Designing a minibinder for ribosomal protein bS20

The target is small ribosomal subunit protein bS20 from Chloroflexota.

Target sequence: MPSIRSARVSNRRMLRNRSIRRSIRTYRTNAQRAFETGSLDESRTAASLVTRVLDKAARKGVIHPNKAARLKSRIAKKLNSIVS

Starting binder: DEEEAMEAGQIFVREFKEAVRELERENGDDPVRAIELAEALTFLVGEEIAEDEDEDESDDYIIREFEQLMPGLAARRKAAKAAEEEEEEEE

Co-folded model of the target and the binder:
């Protein structure tokens, strides 16, 4: 049987996603346009800054190292995809 | 337990704000552009944290802080645009 804990985690994620979804049309479009109209250097700088934040957070135990690695990869791919 | 998760979220947000300030300094010649990039980066990072399959207790506090940051950044961008327009009109 699936556990009640699994249902609670999904519900929490849905509530977080709902809040972001209410903002998403304005912010997502603005985010894409900001990086699309910029240079590759701007995207590289942004990716480098995020990498430093995530690495530091993992070293301080704020997030798991595996999560930090996954987030770094996904954000870098998004930035590359927007610029291209 | 809860206090640890809250503190961890605050540490992440503080480190992220420091990175955003560095991004703004890199674009100091164009204050509107600097804020646009800060706004975009904050959204992208927040979206990835919210959509990630693995959940840390600190995620809720990070997302809550980011949701509050976004309107503030948008207000700063609008103020910066208005200031640029006022300077042009006075010239």
């Amino acid at each position: 049987m699936p556990s009640i804990r699994s249902a609670r985690v999904s519900n929490r994620r849905m509530l977080r996603n709902r809040s972001i979804r209410r903002s998403i049309r304005t912010y997502r479009t603005n985010a894409q346009r900001a990086f699309e109209t910029g240079s590759l250097d701007e995207s590289r700088t942004a990716a480098s800054l995020v990498t430093r934040v995530l690495d530091k957070a993992a070293r301080k135990g704020v997030i798991h190292p595996n999560k930090a690695a996954r987030l770094k990869s996904r954000i870098a791919k998004k930035l590359n995809s927007i610029v291209s | 337990d809860e206090e640890e998760a809250m503190e961890a979220g605050q540490i992440f947000v503080r480190e992220f704000k420091e990175a955003v300030r560095e991004l703004e300094r890199e674009n100091g010649d164009d204050p509107v552009r600097a804020i646009e990039l800060a706004e975009a980066l904050t959204f992208l990072v927040g979206e990835e944290i919210a959509e990630d399959e693995d959940e840390d207790e600190s995620d809720d506090y990070i997302i809550r802080e980011f949701e509050q940051l976004m309107p503030g950044l948008a207000a700063r961008r609008k103020a910066a645009k208005a200031a640029e327009e006022e300077e042009e009109e006075e010239e």

All structures and changes in binding described here are computed predictions, not measurements.

1. Problem: What happens if the binder changes L to P at position 37, A to S at 40 and L to Y at 44? All three original residues rest against target F35. Solution: The calculation strongly disfavors the set and finds no reliable pose. Proline may disrupt the helix and tyrosine may crowd the interface, but their effects cannot be separated.

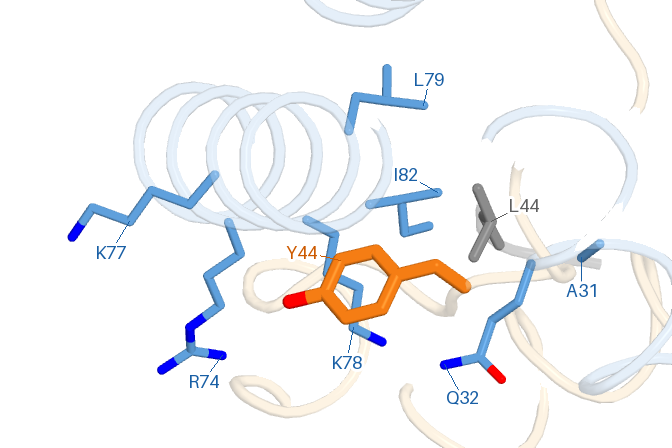
L to Y at 44, overlaid on the earlier pose near target A31, K78 and L79, with the old side chain gray, the new orange and target residues blue. Here and below, any dashes link polar atoms that lie close in one sampled model; the text follows the consensus of the predictions, so the two can differ.

2. Problem: How about I to Y at position 11, L to I at 41 and P to E at 71? The old residues meet target V62, A46 and V50, and (faintly) Y27, respectively. Solution: Binding is predicted to strengthen, and this becomes the working design. Y11 adds target K60, I41 adds target F35, and E71 has no lasting partner. Broader packing may explain the gain.

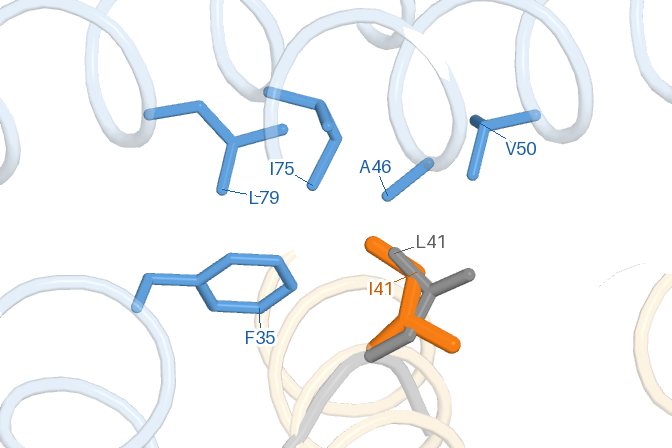
L to I at 41, beside target F35, A46 and V50.

3. Problem: What follows from F to A at position 43, D to L at 52 and M to F at 70? F43 covers target I24, Y27 and R28, D52 forms salt bridges with target R70 and R74, and M70 touches target Y27. Solution: This round is predicted to weaken binding. F70 keeps its partner, but A43 only grazes target I24, and L52 lies against target R70 and L71. Lost aromatic surface and charge pairing are plausible costs.

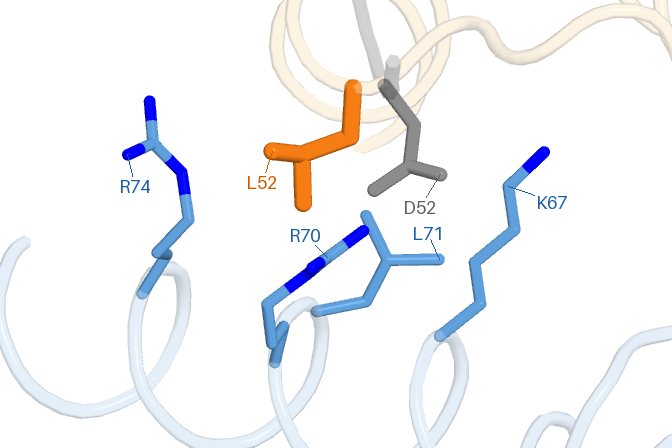
D to L at 52, among target R70, L71 and R74.

4. Problem: How do L to W at position 23, F to W at 43 and E to L at 48 fare? L23 touches target L49, F43 covers the target's Y27 patch, and E48 pairs with target K78. Solution: They are heavily disfavored by the calculation, leaving the pose uncertain. The tryptophans may be too bulky.

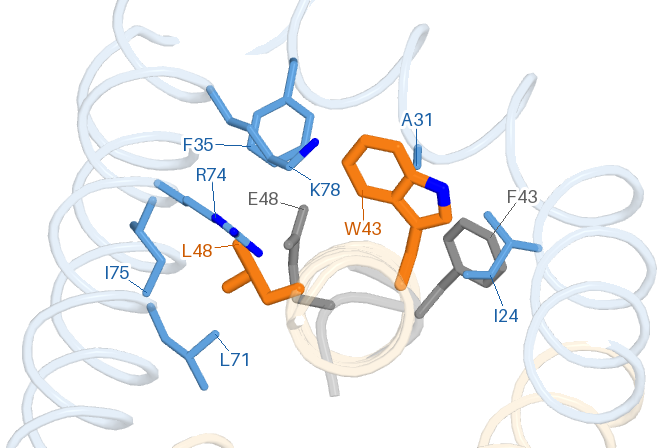
E to L at 48 and F to W at 43, with target I24, I75 and K78.

5. Problem: What about L to D at position 44, D to R at 52 and I to A at 63? L44 meets target A31 and F35, D52 pairs with target R70 and R74, and I63 touches target M14. Solution: Predicted binding weakens sharply, with no dependable pose. Aspartate probably suits the greasy patch poorly, while arginine would face like charges.

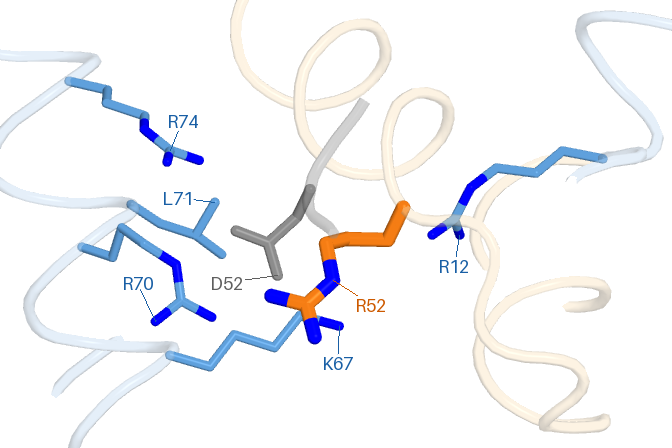
D to R at 52, overlaid on the earlier pose near target R70 and R74.

6. Problem: What comes of E to F at position 15, E to M at 48 and D to G at 54? These acids pair with target K56, K78 and R70, respectively. Solution: Predicted binding is essentially unchanged, so the working design stays. F15 lies against target K56, A57 and K60, and M48 against target R74, I75 and K78. Packing along the carbon stems of basic side chains may offset the lost salt bridges.

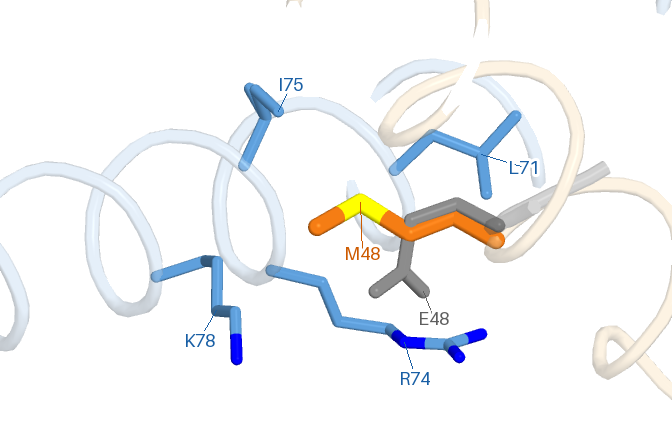
E to M at 48, beside target R74, I75 and K78.

7. Problem: What do A to Y at position 19, D to W at 59 and R to W at 64 do? A19 touches target L49, D59 pairs with target K67, and R64 has no regular partner. Solution: The calculation disfavors them. Y19 keeps its contact, W59 reaches target I63, K67 and L71, and W64 meets target R16. That may not repay the salt bridges lost at binder positions 52 and 59.

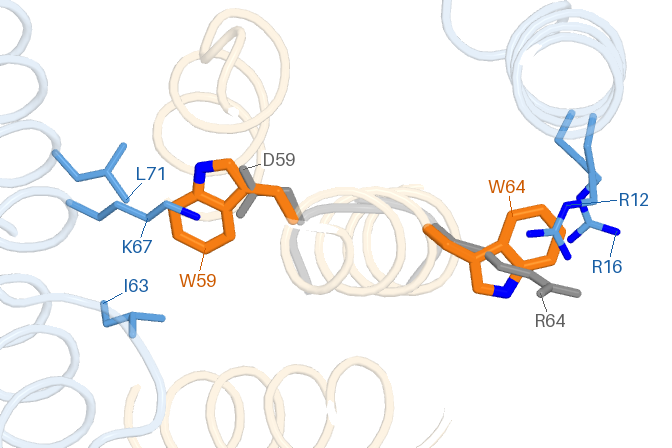
D to W at 59 and R to W at 64 near target R16 and K67, with the old binder overlaid on the new pose.

8. Problem: How about E to Q at position 22, L to R at 37, E to H at 55 and D to S at 56? E22 and D56 pair with target R52 and K67, respectively, L37 touches target F35 and E42, and E55 grazes the target. Solution: The calculation is indifferent, and nothing is kept. Both salt bridges go and H55 finds no partner, but R37 pairs with target E42 while still touching F35, perhaps compensating.

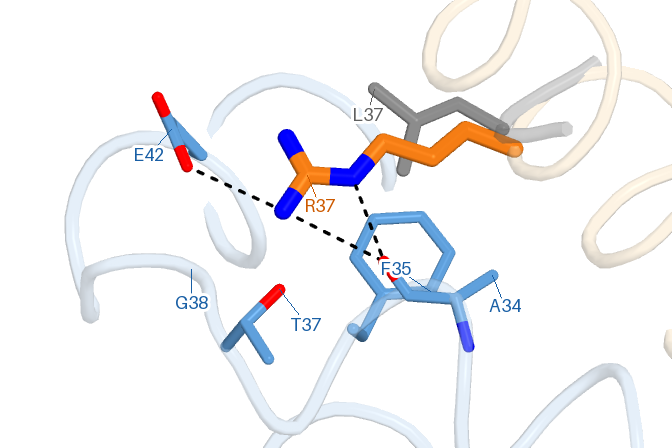
L to R at 37, with target A34, F35 and E42.

9. Problem: What if E to Q at position 22 joins E to V at 39 and E to F at 67? E22 meets target L49 and R52, E39 brushes target Y27, and E67 touches target I20. Solution: Binding is predicted to weaken greatly, and no clear pose emerges. Q22 was tolerated in round 8, so suspicion falls on removing the other acids near this basic target.

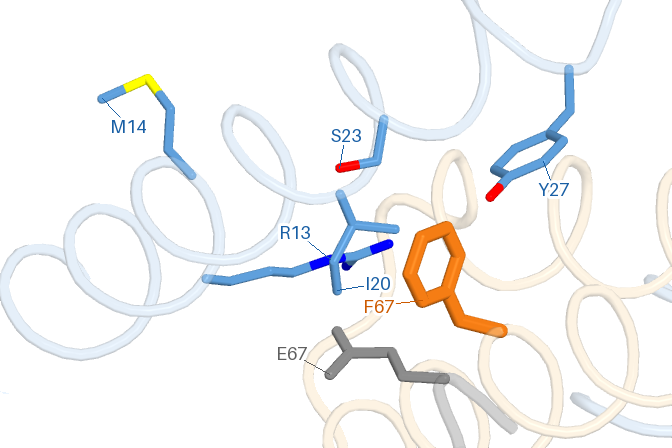
E to F at 67, near target M14 and I20.

10. Problem: What results from L to Y at position 23, F to N at 43 and E to D at 48? The originals sit against target L49, the Y27 patch, and R74 and I75, respectively. Solution: The set is strongly disfavored by the calculation. The binder shifts, placing Y23 on target T45, N43 at the backbone of target I24, and D48 by target R74. The shorter side chains may supply too little nonpolar surface.

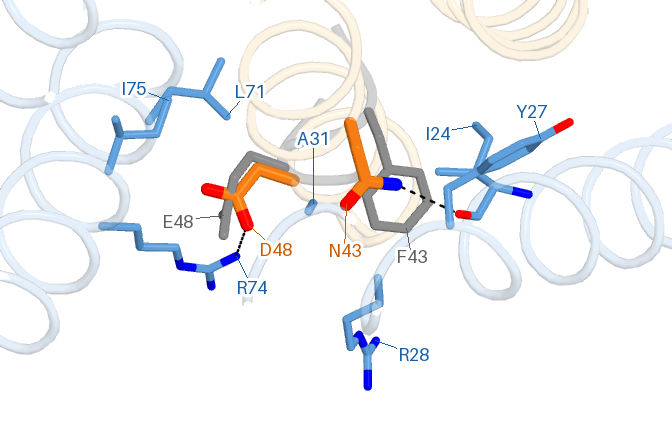
F to N at 43 and E to D at 48, with target I24, Y27 and R74.

11. Problem: How do Y to R at position 11, L to M at 37, A to V at 40 and E to G at 48 perform? Y11 touches target K60 and V62, L37 and A40 share target F35, and E48 meets target R74, I75 and K78. Solution: Predicted binding falls steeply, with no trustworthy pose. Glycine may cost packing and helix stability, and valine may crowd a snug site.

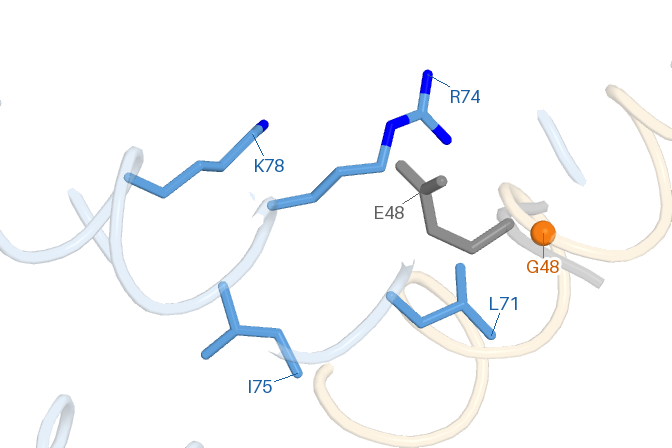
E to G at 48, beside target R74, I75 and K78.

12. Problem: What about R to I at position 33, L to F at 37, E to R at 39 and L to G at 44? R33 bonds to target A34 and E42, both leucines touch target F35, and E39 skims target Y27. Solution: The calculation strongly disfavors this round and cannot place the binder reliably. Losing L44's packing is one plausible cause among several.

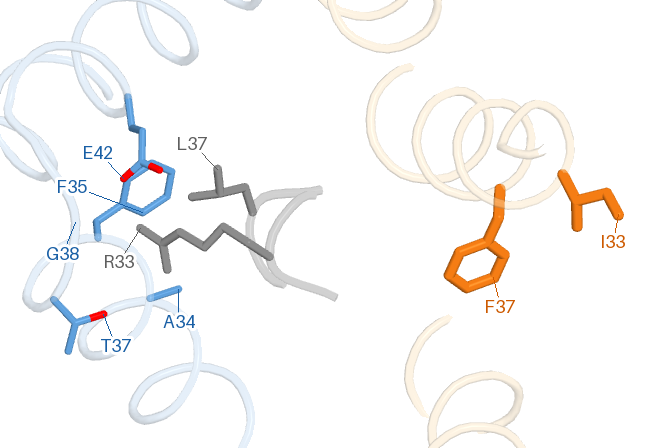
L to F at 37 and R to I at 33, overlaid on the earlier pose near target F35 and E42.

13. Problem: What follows from Y to I at position 11, I to L at 41, E to Q at 47 and E to P at 55? Y11's contacts include target K60, I41's include target F35, E47 pairs with target R28 and K78, and E55 grazes target V9. Solution: Predicted binding holds level, and the working design stays. The K60 and F35 contacts and both salt bridges go, while P55 settles against target V9 and R13. New salt bridges from binder E15 and D60 may help balance the losses.

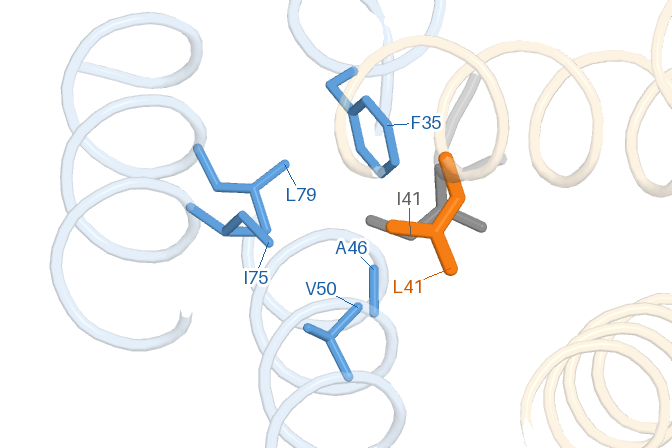
I to L at 41, with target F35, A46 and V50.

14. Problem: What do A to H at position 8, Y to I at 11, D to P at 60 and M to L at 70 bring? A8 and Y11 share target V62, D60 brushes target R13, and M70 touches target Y27. Solution: The set is favored by the calculation and becomes the working design. H8 and I11 hold target V62, P60 has no steady partner, and L70 adds a backbone hydrogen bond to target Y27. That bond may contribute, as may binder E15's renewed pairing with target K60.

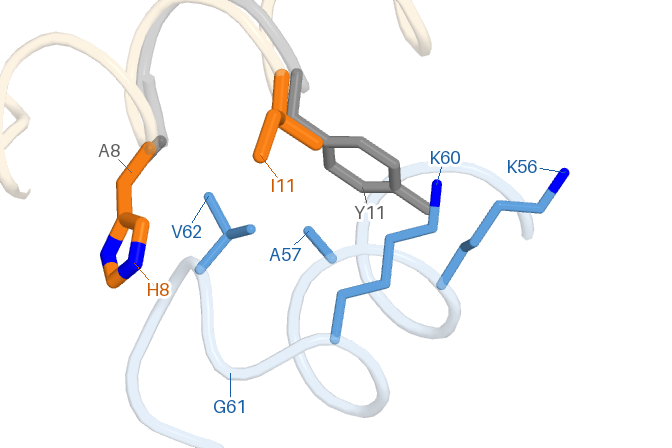
Y to I at 11 and A to H at 8, near target K60 and V62.

15. Problem: How about E to R at position 26, G to H at 46 and E to G at 55? E26 skims target T45, G46 has no regular contact, and E55 hydrogen-bonds to target S10. Solution: These mutations are predicted to strengthen binding and are carried forward. R26 rests on target T45, though near the like-charged R52, while H46 and G55 only graze the target. These contacts do not readily explain the gain.

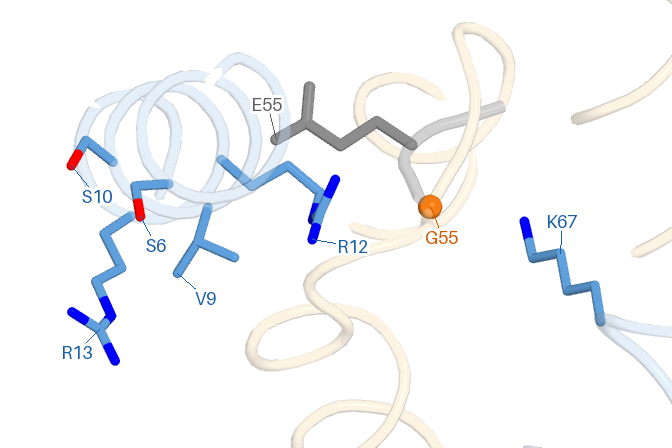
E to G at 55, near target V9, S10 and R13.

16. Problem: What comes of I to F at position 49, A to E at 50 and D to E at 56? I49 brushes target L71, A50 brushes target R16, and D56 pairs with target K67. Solution: Much weaker binding is predicted. F49 meets target K67, E50 skims target I24, and E56 loses contact. Since round 8 tolerated losing that salt bridge, the mutations at 49 and 50 may matter more.

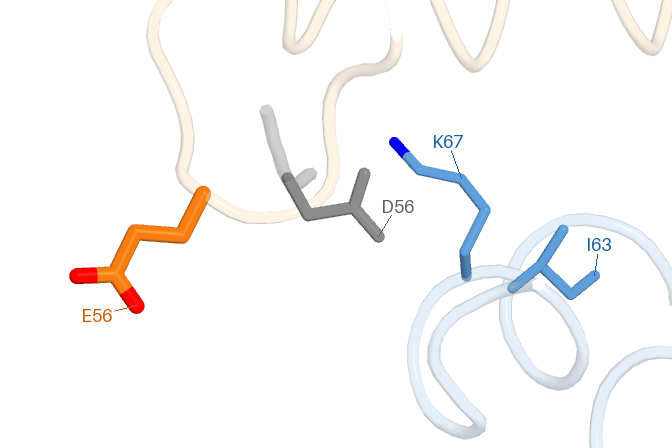
D to E at 56, with target I63 and K67.

17. Problem: How do L to F at position 37, E to K at 48 and A to W at 50 fare? L37 touches target F35 and E42, E48 lies along target R74 and I75, and A50 grazes target R16. Solution: The calculation disfavors them by a wide margin, although F37 adds target A34 and A46, and W50 covers target R13 and R16. K48 keeps its neighbors but may be repelled by the basic surface.

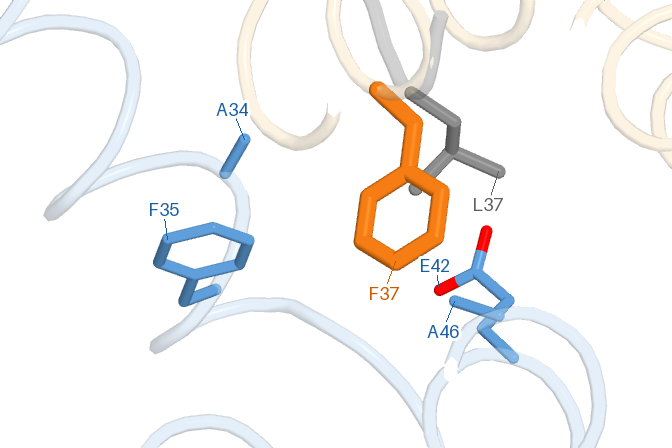
L to F at 37, among target A34, F35, E42 and A46.

18. Problem: What about I to M at position 49, D to N at 54, D to Y at 56 and I to W at 63? The isoleucines skim target L71 and R16, D54's backbone bonds to target R70, and D56 pairs with target K67. Solution: Binding is predicted to weaken substantially. M49 rests on target L71 and W63 grazes target R13, but N54 and Y56 disengage. Removing both loop acids together may be costly.

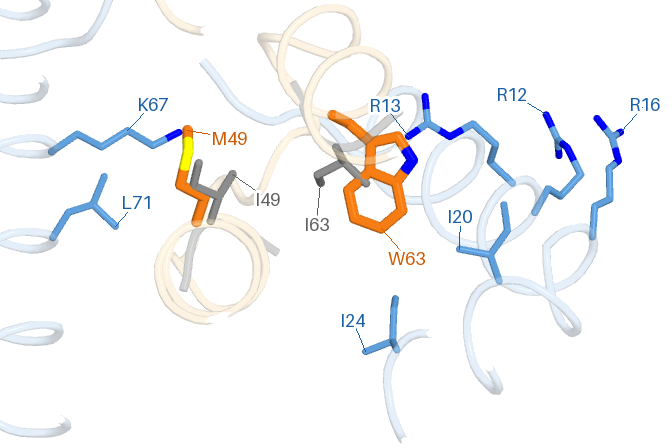
I to W at 63 and I to M at 49, near target R13, R16 and L71.

19. Problem: What happens with E to D at position 48, D to S at 52 and D to N at 59? E48 touches target R74 and I75, D52 pairs with target R70 and R74, and D59 with target K67. Solution: The combination is strongly disfavored by the calculation. D48 gains salt bridges to target R74 and K78 but leaves I75, while S52 and N59 lose their charge pairs. Those losses probably outweigh the gains.

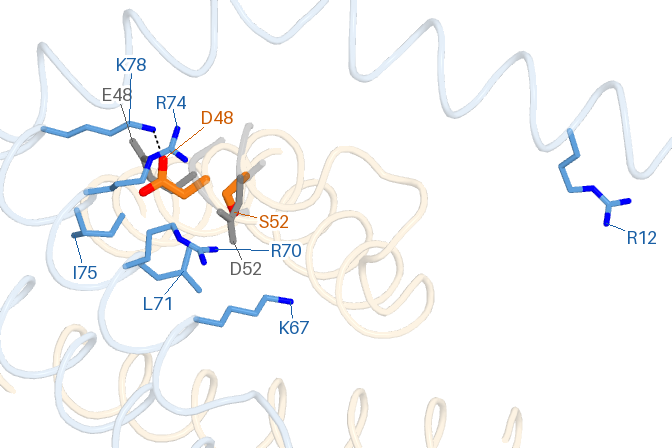
E to D at 48 and D to S at 52, with target R70, R74 and K78.

The best design comes from round 15 and is predicted to bind much more strongly than the start. Its retained mutations are H8, R26, I41, H46, G55, P60, L70 and E71.

Final binder: DEEEAMEHGQIFVREFKEAVRELERRNGDDPVRAIELAEAITFLVHEEIAEDEDGDESDPYIIREFEQLLEGLAARRKAAKAAEEEEEEEE

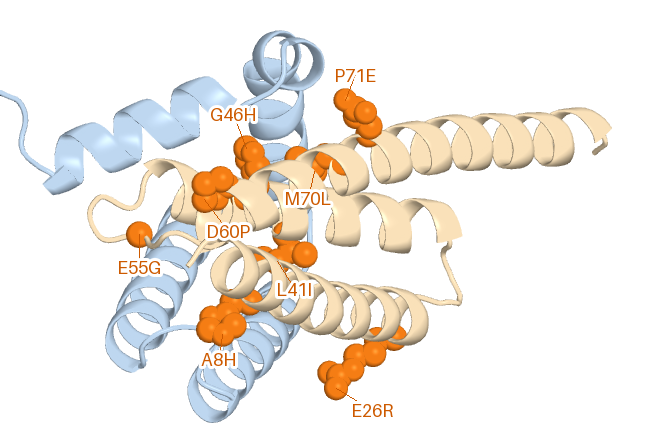
The final complex, with the target pale blue, the binder pale orange and side chains that differ from the start as orange spheres.

The predictions favor a nonpolar core on the binder's second helix: small A40 and aliphatic I41 and L44 around target F35, with aromatic F43 on target I24, Y27 and R28. On the first helix, H8 and I11 cover target V62, F12 meets target V53, L54 and A57, and E15 pairs with target K56 and K60. They also favor acids facing target K67, R70 and R74, especially binder D52 and D59. Binder position 48 appears to suit glutamate or methionine, and position 37 leucine or arginine.

Because mutations came in groups, these preferences are inferences. The calculation leans against replacing binder F43 or L44, shortening residue 48 or making it positive, stripping several acids from in and around the loop, and adding tryptophans simply to enlarge the interface.